# Antibody substitutions against venom toxin OcyC11

The target is venom toxin OcyC11 from Opisthacanthus cayaporum.

Target sequence (residues written without a prefix): NIPGTCRTHTGIILLSGEEWKDPNHCSTYRCSIFDGEAELEGVTCAAYHVPPHCRLVSAANELYPQCCPTVICSDKSR

Starting antibody Fv (heavy chain H:, light chain L:, each numbered sequentially): VH: QVQLVQSGAEVKKPGSSVKVSCKASGGDFEHYKISWVRQAPGQGLEYLGWINMILETPKYNEKFKGRVTITADKSTSTAYMELSSLRSEDTAVYYCARQNKGSFGANNALDYWGQGTMVTVSS VL: DVVMTQSPLSLPVTLGQPASISCRSSQSLLDSDGNTFLYWFQQRPGQSPRRLIYKVSNRDSGVPDRFSGSGSGTDFTLKISRVEAEDVGVYYCMQKLKGPHTFGQGTKLEIK

Modelled complex:
Amino acid sequence: NIPGTCRTHTGIILLSGEEWKDPNHCSTYRCSIFDGEAELEGVTCAAYHVPPHCRLVSAANELYPQCCPTVICSDKSR
Amino acid sequence: QVQLVQSGAEVKKPGSSVKVSCKASGGDFEHYKISWVRQAPGQGLEYLGWINMILETPKYNEKFKGRVTITADKSTSTAYMELSSLRSEDTAVYYCARQNKGSFGANNALDYWGQGTMVTVSS
Amino acid sequence: DVVMTQSPLSLPVTLGQPASISCRSSQSLLDSDGNTFLYWFQQRPGQSPRRLIYKVSNRDSGVPDRFSGSGSGTDFTLKISRVEAEDVGVYYCMQKLKGPHTFGQGTKLEIK
């Protein structure tokens, strides 16, 4: 536990202010200082309410935020 | 749209435990923090602690050390707060709240709150 | 713990008139990067708290411009330029510089 650093769930060490984009999940993490202690802060894709005529479509092989799913709807008429 | 939905009201006897759930809909729960705050009837807000959903590591208000346990279940996007050795002073509405999703920095505040769970401790 | 002290604790106000709520912290809320971790929340009767102001003076989305925050160091103020009926509730300041996060006692705003 190095002072002023954060450890990701994959064991990567981040210095204060560093950001790491997880290649296996659509999420990003930054090491921030809070109350004199380093804390790992994570950001993920926006939550979606998906209507019955729509579905989520994910983008493979991208990093956050490009990997975030897009809402695709099948019926634009009626 | 993020919603935090909490479990229903509970009536408990002194000396028992209560476990309140907080389900985050519409997002990947493992990637942000959930805080727990309570409010006794007619009183102000009191912070209990929080959990880093990514590392599953909690932090506690020292006033509750040994009585509060905060955990998470990533597979269901649900955080839990358990308070043991209940006393009448623990009667309160218990809220979960999270930081704002989608940006760093300004997101370290309690911008989304659950509806609250009333816990009544009576003999 | 950082102690947050609000005044007044009860604030009856005539509709359309200004309101001012004071919050004082037991230590400076300024961090080494120049940020001040002071927040304001509104709790309407029967509802969960809602964040109004983050980092002293920044209004959250959807918060009317009649609400403003100011202050520095240890002394902070929430002002409502013209109180409306929907503003009834309890207002809390909160610090998030030092763990545990702490709230003021609350200021109950009522229409007289």

All structures and effects on binding described here are computed predictions, not measurements.

## Design 1

How does H:N52→F + H:K101→G + H:G102→R + L:H101→Y rate as a change to the starting antibody?

Result: Most likely beneficial to predicted binding. The starting antibody cannot be placed reliably on the target, but this one can. H:F52 lies against Y29 and L40, hydrophobic partners suited to a phenyl ring, and H:R102 meets A46. H:G101 skims G42 through T44, while L:Y101 grazes F34. No substitution can be credited separately, and all four enter the incumbent, the best design so far.

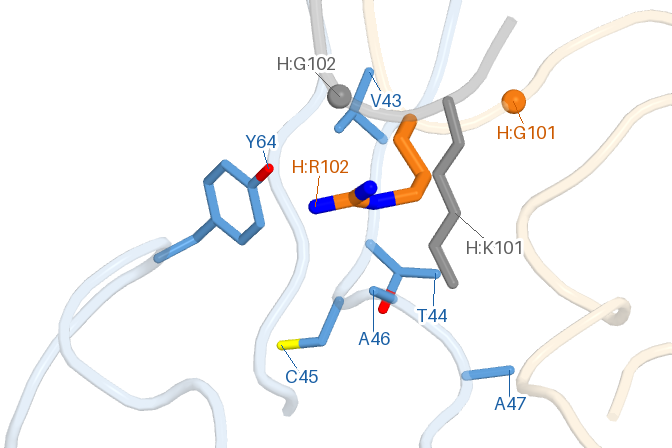
H:K101→G and H:G102→R near target V43 through A47, with old side chains gray, new ones orange and target residues blue. Throughout, dashed lines are the polar contacts of just the one model drawn; a bond that most other predictions lack is treated as absent in the text.

## Design 2

What's the verdict on L:K96→R?

Result: Favourable, with slightly better predicted binding. Lysine and arginine both carry a positive charge and only brush F34, so the contacts do not explain the small gain. L:R96 joins the incumbent.

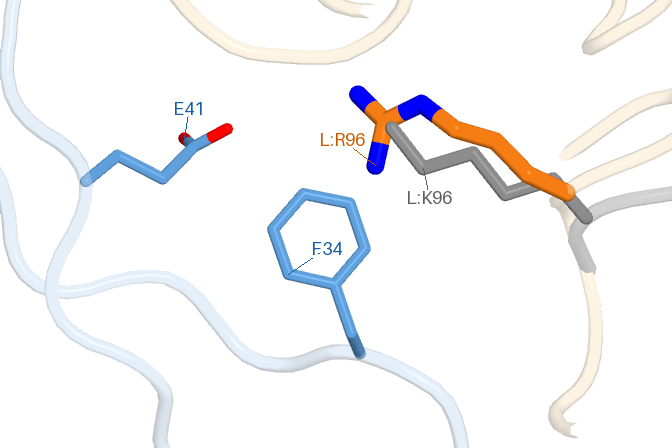
L:K96→R beside target F34 and E41.

## Design 3

How would binding shift if the incumbent took on H:F104→M + H:G105→F + L:R96→Y?

Result: It is predicted to weaken greatly. In the incumbent, H:F104 nestles among E19, T28, Y29, R30, E41, G42 and V43, the H:G105 backbone hydrogen-bonds to E41, and L:R96 grazes F34. The variant has no dependable placement. Methionine may cover that patch less well than a flat ring, and a bulky replacement for glycine may distort the loop, but neither effect is isolated. The incumbent stays.

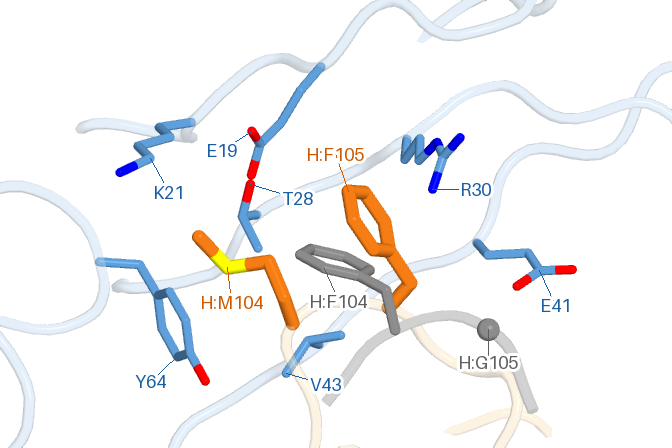
H:F104→M and H:G105→F near target E19, R30 and E41, with the old binder laid onto the new pose.

## Design 4

Is H:F52→Y + H:S103→Y + H:F104→R + H:N108→V worth synthesizing for tighter binding?

Result: No, it is predicted to bind far worse. Beforehand, H:F52 meets Y29 and L40, H:S103 brushes V43, H:F104 covers its broad patch, and H:N108 hydrogen-bonds to E41. Afterwards, no convincing complex emerges. Valine cannot make a side-chain hydrogen bond, and a second setback involving H:F104 suggests that its ring matters. The incumbent is kept.

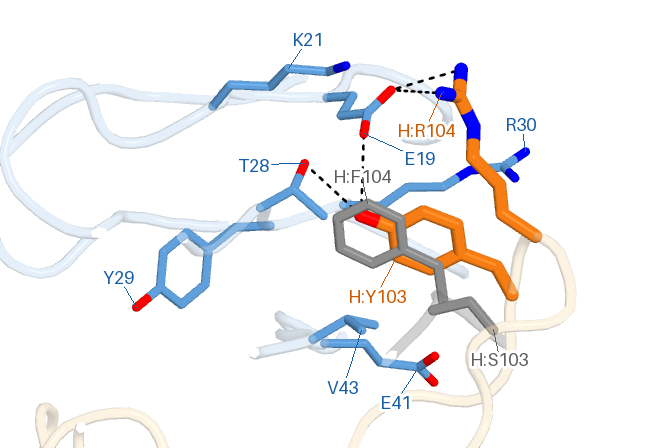
H:F104→R and H:S103→Y near target R30, E41 and V43, with the old binder laid onto the new pose.

## Design 5

Does H:I54→Y + H:L55→V + H:S103→W + L:F37→M cost anything in binding?

Result: Yes, the predicted loss is large. The incumbent rests H:I54 on H9, H:L55 on T8, H9 and L40, and L:F37 on F34, with H:S103 just reaching V43. The variant's position is too uncertain to assign contacts. Crowding by the added tyrosine and tryptophan is one possible cause, and losing the aromatic partner of F34 is another. Nothing carries forward.

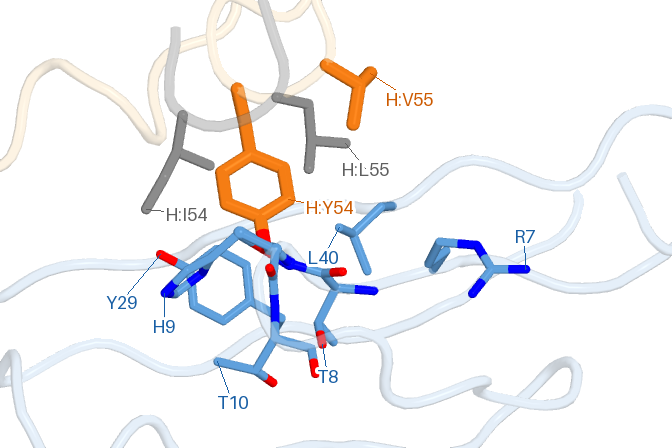
H:I54→Y and H:L55→V near target T8, H9, Y29 and L40.

## Design 6

Could H:G26→L + H:E56→D + L:D31→N boost affinity for the target?

Result: Yes, the predicted boost is large. L:D31 has no lasting contact, whereas L:N31 hydrogen-bonds to the backbone of I33 and D35. Asparagine can donate hydrogen bonds where aspartate cannot, and it removes a negative charge near acidic D35. That makes it the likeliest contributor, though unproven, since neither heavy-chain position steadily touches the target before or after.

Elsewhere, H:R102 gains a hydrogen bond to the T44 backbone, and H:A106 meets F34 and bonds through its backbone to E41. H:F52 leaves Y29, and H:K59 loses salt bridges to E37 and E39. This design becomes the incumbent.

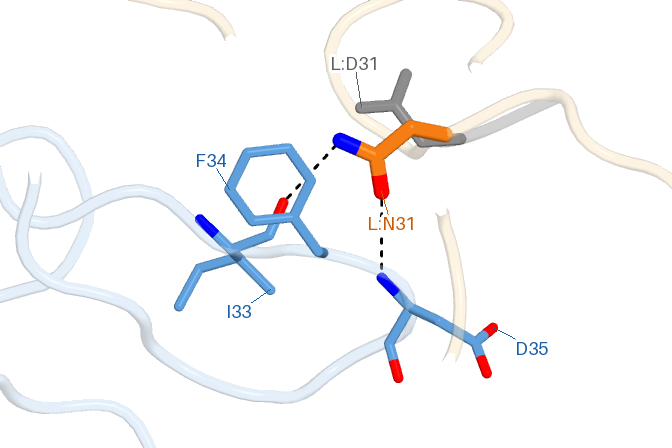
L:D31→N beside target I33, F34 and D35, with the old binder laid onto the new pose.

## Design 7

How does H:H31→F rate as a modification?

Result: Most likely neutral for predicted binding. Both rings lie against S27, Y29, G42 and T44, but only histidine hydrogen-bonds to Y29. That bond therefore seems dispensable when the surface stays covered. The incumbent keeps H:H31.

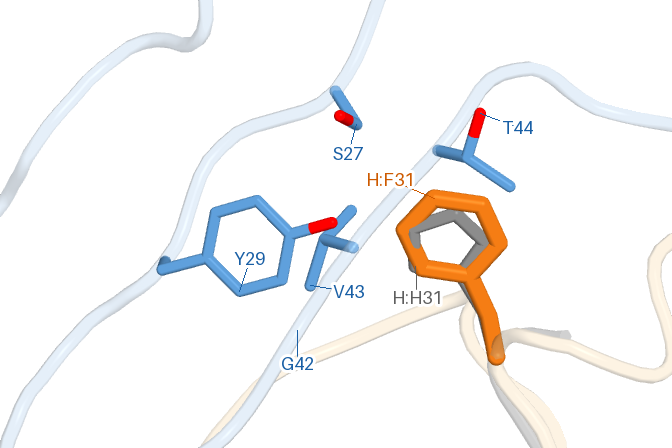
H:H31→F among target S27, Y29, G42 and T44.

## Design 8

What's the verdict on H:D28→N + H:H31→F + H:L55→V + H:R102→L?

Result: Neutral, with predicted binding about unchanged. H:N28 retains contact with T44 and adds hydrogen bonds to it and to the C45 backbone. H:F31 trades Y29 and G42 for H25, and the shorter H:V55 only skims R7, H9 and L40. H:L102 holds A46 but loses C45 and the T44 backbone bond. Gains and losses may cancel, and the incumbent stands.

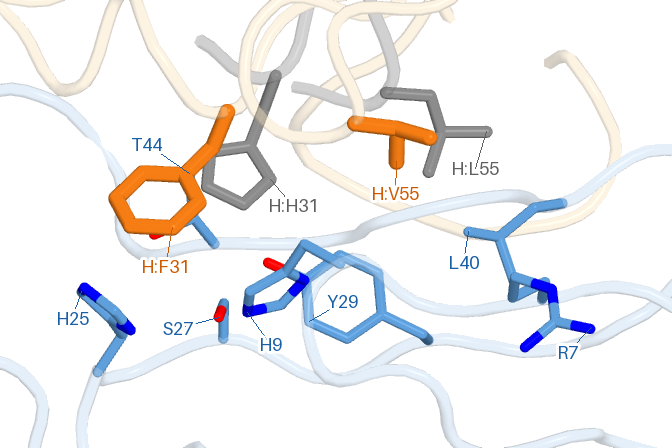
H:H31→F and H:L55→V near target H9, H25, S27, L40 and T44.

## Design 9

How would binding shift with H:L55→V + H:P58→T + L:F37→Y?

Result: It is expected to stay about level. H:V55 keeps T8 and H9 but no longer reaches L40, and neither H:P58 nor H:T58 makes a persistent contact. L:Y37 meets F34 as phenylalanine does, suggesting that either aromatic ring serves. The incumbent is unchanged.

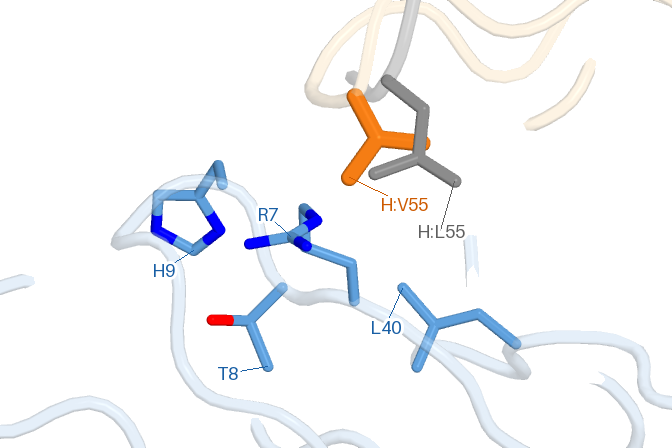
H:L55→V near target R7, T8, H9 and L40.

## Design 10

Is H:K33→I + H:F52→L + L:F37→N + L:K98→E worth making if the goal is tighter binding?

Result: No, its computed binding is far worse. In the incumbent, H:K33 forms a salt bridge with E39 and a hydrogen bond to the L40 backbone. H:F52 contacts L40 and E41, L:F37 contacts F34, and L:K98 contacts D35. The variant finds no reliable pose. Removing positive charges from an acidic neighbourhood, adding glutamate beside D35 and losing two rings could each contribute. The incumbent remains.

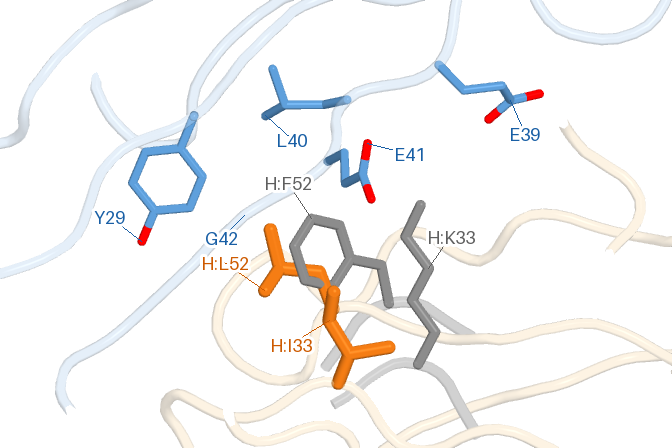
H:F52→L and H:K33→I near target E39, L40 and E41.

## Design 11

Does H:D28→T + H:L55→Y + H:R102→W + L:Y101→R cost any binding?

Result: Yes, the modelled cost is large. H:T28 adds a hydrogen bond to T44, and H:Y55 keeps leucine's contacts while bonding to the R7 and H9 backbone. H:W102 retains only A46, and L:R101 loses tyrosine's faint contact with E39. Design 8 tolerates similar losses at H:102, so the contacts do not readily explain this drop. Extra hydrogen bonds evidently guarantee no gain, and the incumbent stays.

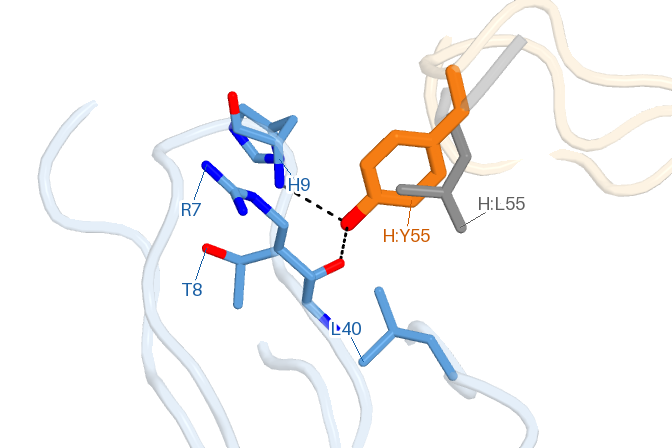
H:L55→Y near target R7, T8, H9 and L40.

## Design 12

Could H:S103→D boost affinity?

Result: No, it reduces predicted binding. Both side chains only graze V43, but neighbouring H:R102 loses its bond to the T44 backbone, while H:K59 regains a salt bridge with E37. Design 8 loses that same bond without a net penalty, so the cause may instead be the added negative charge, in a loop that lies against E19 and E41. The incumbent keeps serine.

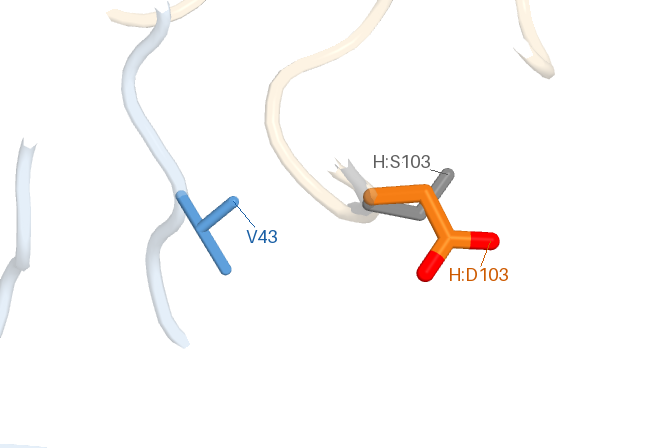
H:S103→D beside target V43.

## Design 13

How does H:R102→G + H:S103→G + L:N31→D + L:R96→K rate as a modification?

Result: Most likely very harmful to predicted binding. The pose shifts. H:G102 bonds backbone to backbone with T44 but gives up C45 and A46, and H:G103 brushes Y64 as well as V43. L:D31 loses the bonds to I33 and D35, and L:K96 lacks the salt bridge that L:R96 now makes with E39 in the incumbent. Losing these light-chain anchors plausibly contributes, as may a floppier loop. No substitution is kept.

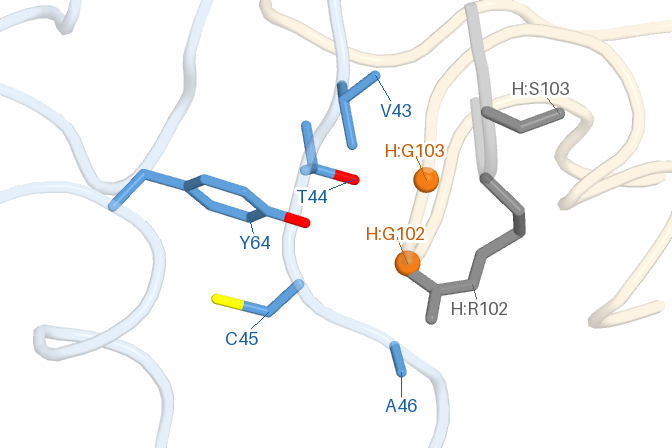
H:R102→G and H:S103→G near target V43 through A46 and Y64.

## Design 14

What's the verdict on H:H31→P + H:R102→T + H:A106→G?

Result: Neutral, with computed binding much the same. H:P31 covers the same residues as histidine without bonding to Y29. H:T102 swaps arginine's firmer contacts for a light touch along V43 through A46, and H:G106 loses F34 and the E41 bond. New contacts, from H:D28 and H:E30 to target H25 and from H:Y32 to T44, may compensate. The incumbent holds.

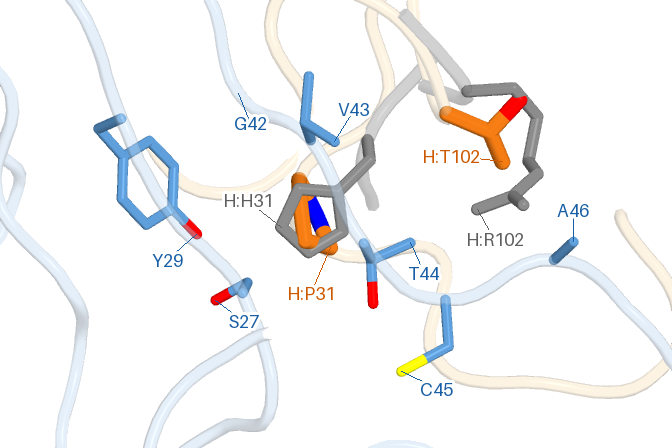
H:H31→P and H:R102→T near target S27, Y29, T44 and A46.

## Design 15

How would binding shift with H:H31→F + H:R102→G + L:F37→Y?

Result: It is predicted to weaken. H:F31 loses G42 and the Y29 hydrogen bond, while L:Y37 still meets F34. H:G102 merely skims G42 through T44, giving up C45, A46 and the T44 bond. The other two substitutions appear in neutral designs, so suspicion falls on glycine, which may leave the loop too flexible, although it is not tested alone. The incumbent is retained.

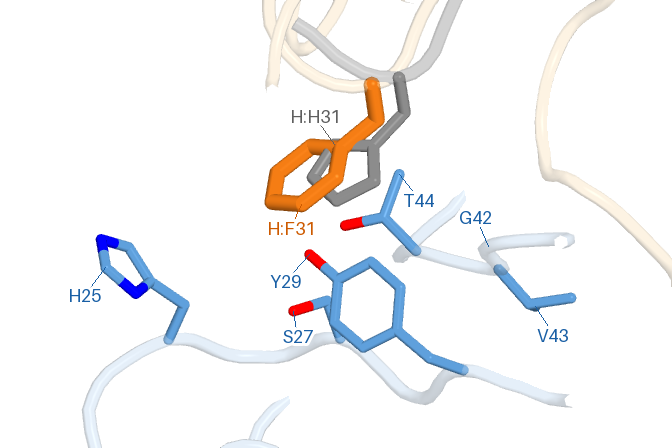
H:H31→F near target H25, S27, Y29 and T44.

## What the predictions favour

The best overall is design 6, which carries the substitutions of designs 1, 2 and 6. It is predicted to bind far better than the start, with moderate confidence in the modelled interface.

Final sequence: VH: QVQLVQSGAEVKKPGSSVKVSCKASLGDFEHYKISWVRQAPGQGLEYLGWIFMILDTPKYNEKFKGRVTITADKSTSTAYMELSSLRSEDTAVYYCARQNGRSFGANNALDYWGQGTMVTVSS VL: DVVMTQSPLSLPVTLGQPASISCRSSQSLLNSDGNTFLYWFQQRPGQSPRRLIYKVSNRDSGVPDRFSGSGSGTDFTLKISRVEAEDVGVYYCMQRLKGPYTFGQGTKLEIK

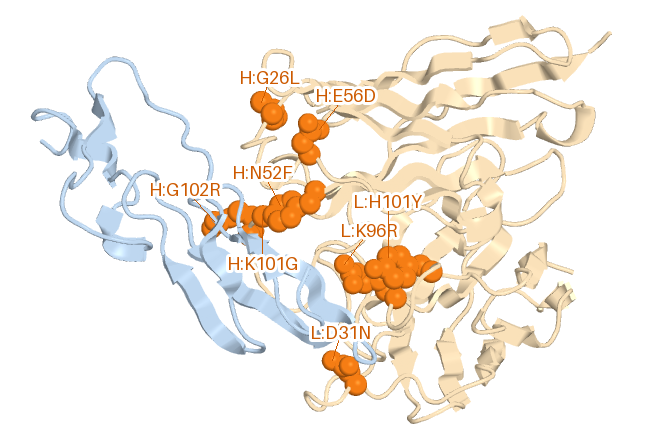
The final complex, with the target pale blue, the binder pale orange and side chains that differ from the start as orange spheres.

The predictions favour aromatic and hydrophobic cover over the target's strands: H:F104 on the patch around T28 to R30 and E41 to V43, H:F52 on L40 and E41, aliphatic H:I54 and H:L55 by H9, and phenylalanine or tyrosine at L:37 against F34. They favour positive side chains facing acidic ones, with H:K33 and L:R96 at E39 and L:K98 near D35, plus a neutral donor, L:N31, for the I33 and D35 backbone. Small residues at H:101, H:105 and H:106 appear to let the loop's backbone reach T44 and E41.

H:31 accepts histidine, phenylalanine or proline, and H:102 accepts arginine or, in combinations, leucine or threonine. The clearest thing to avoid is aspartate at H:103. On the less direct evidence of grouped substitutions, the predictions also disfavour replacing H:F104 or H:K33, bulk at H:103 or H:105, glycine at H:102, and acidic residues at L:31 or L:98.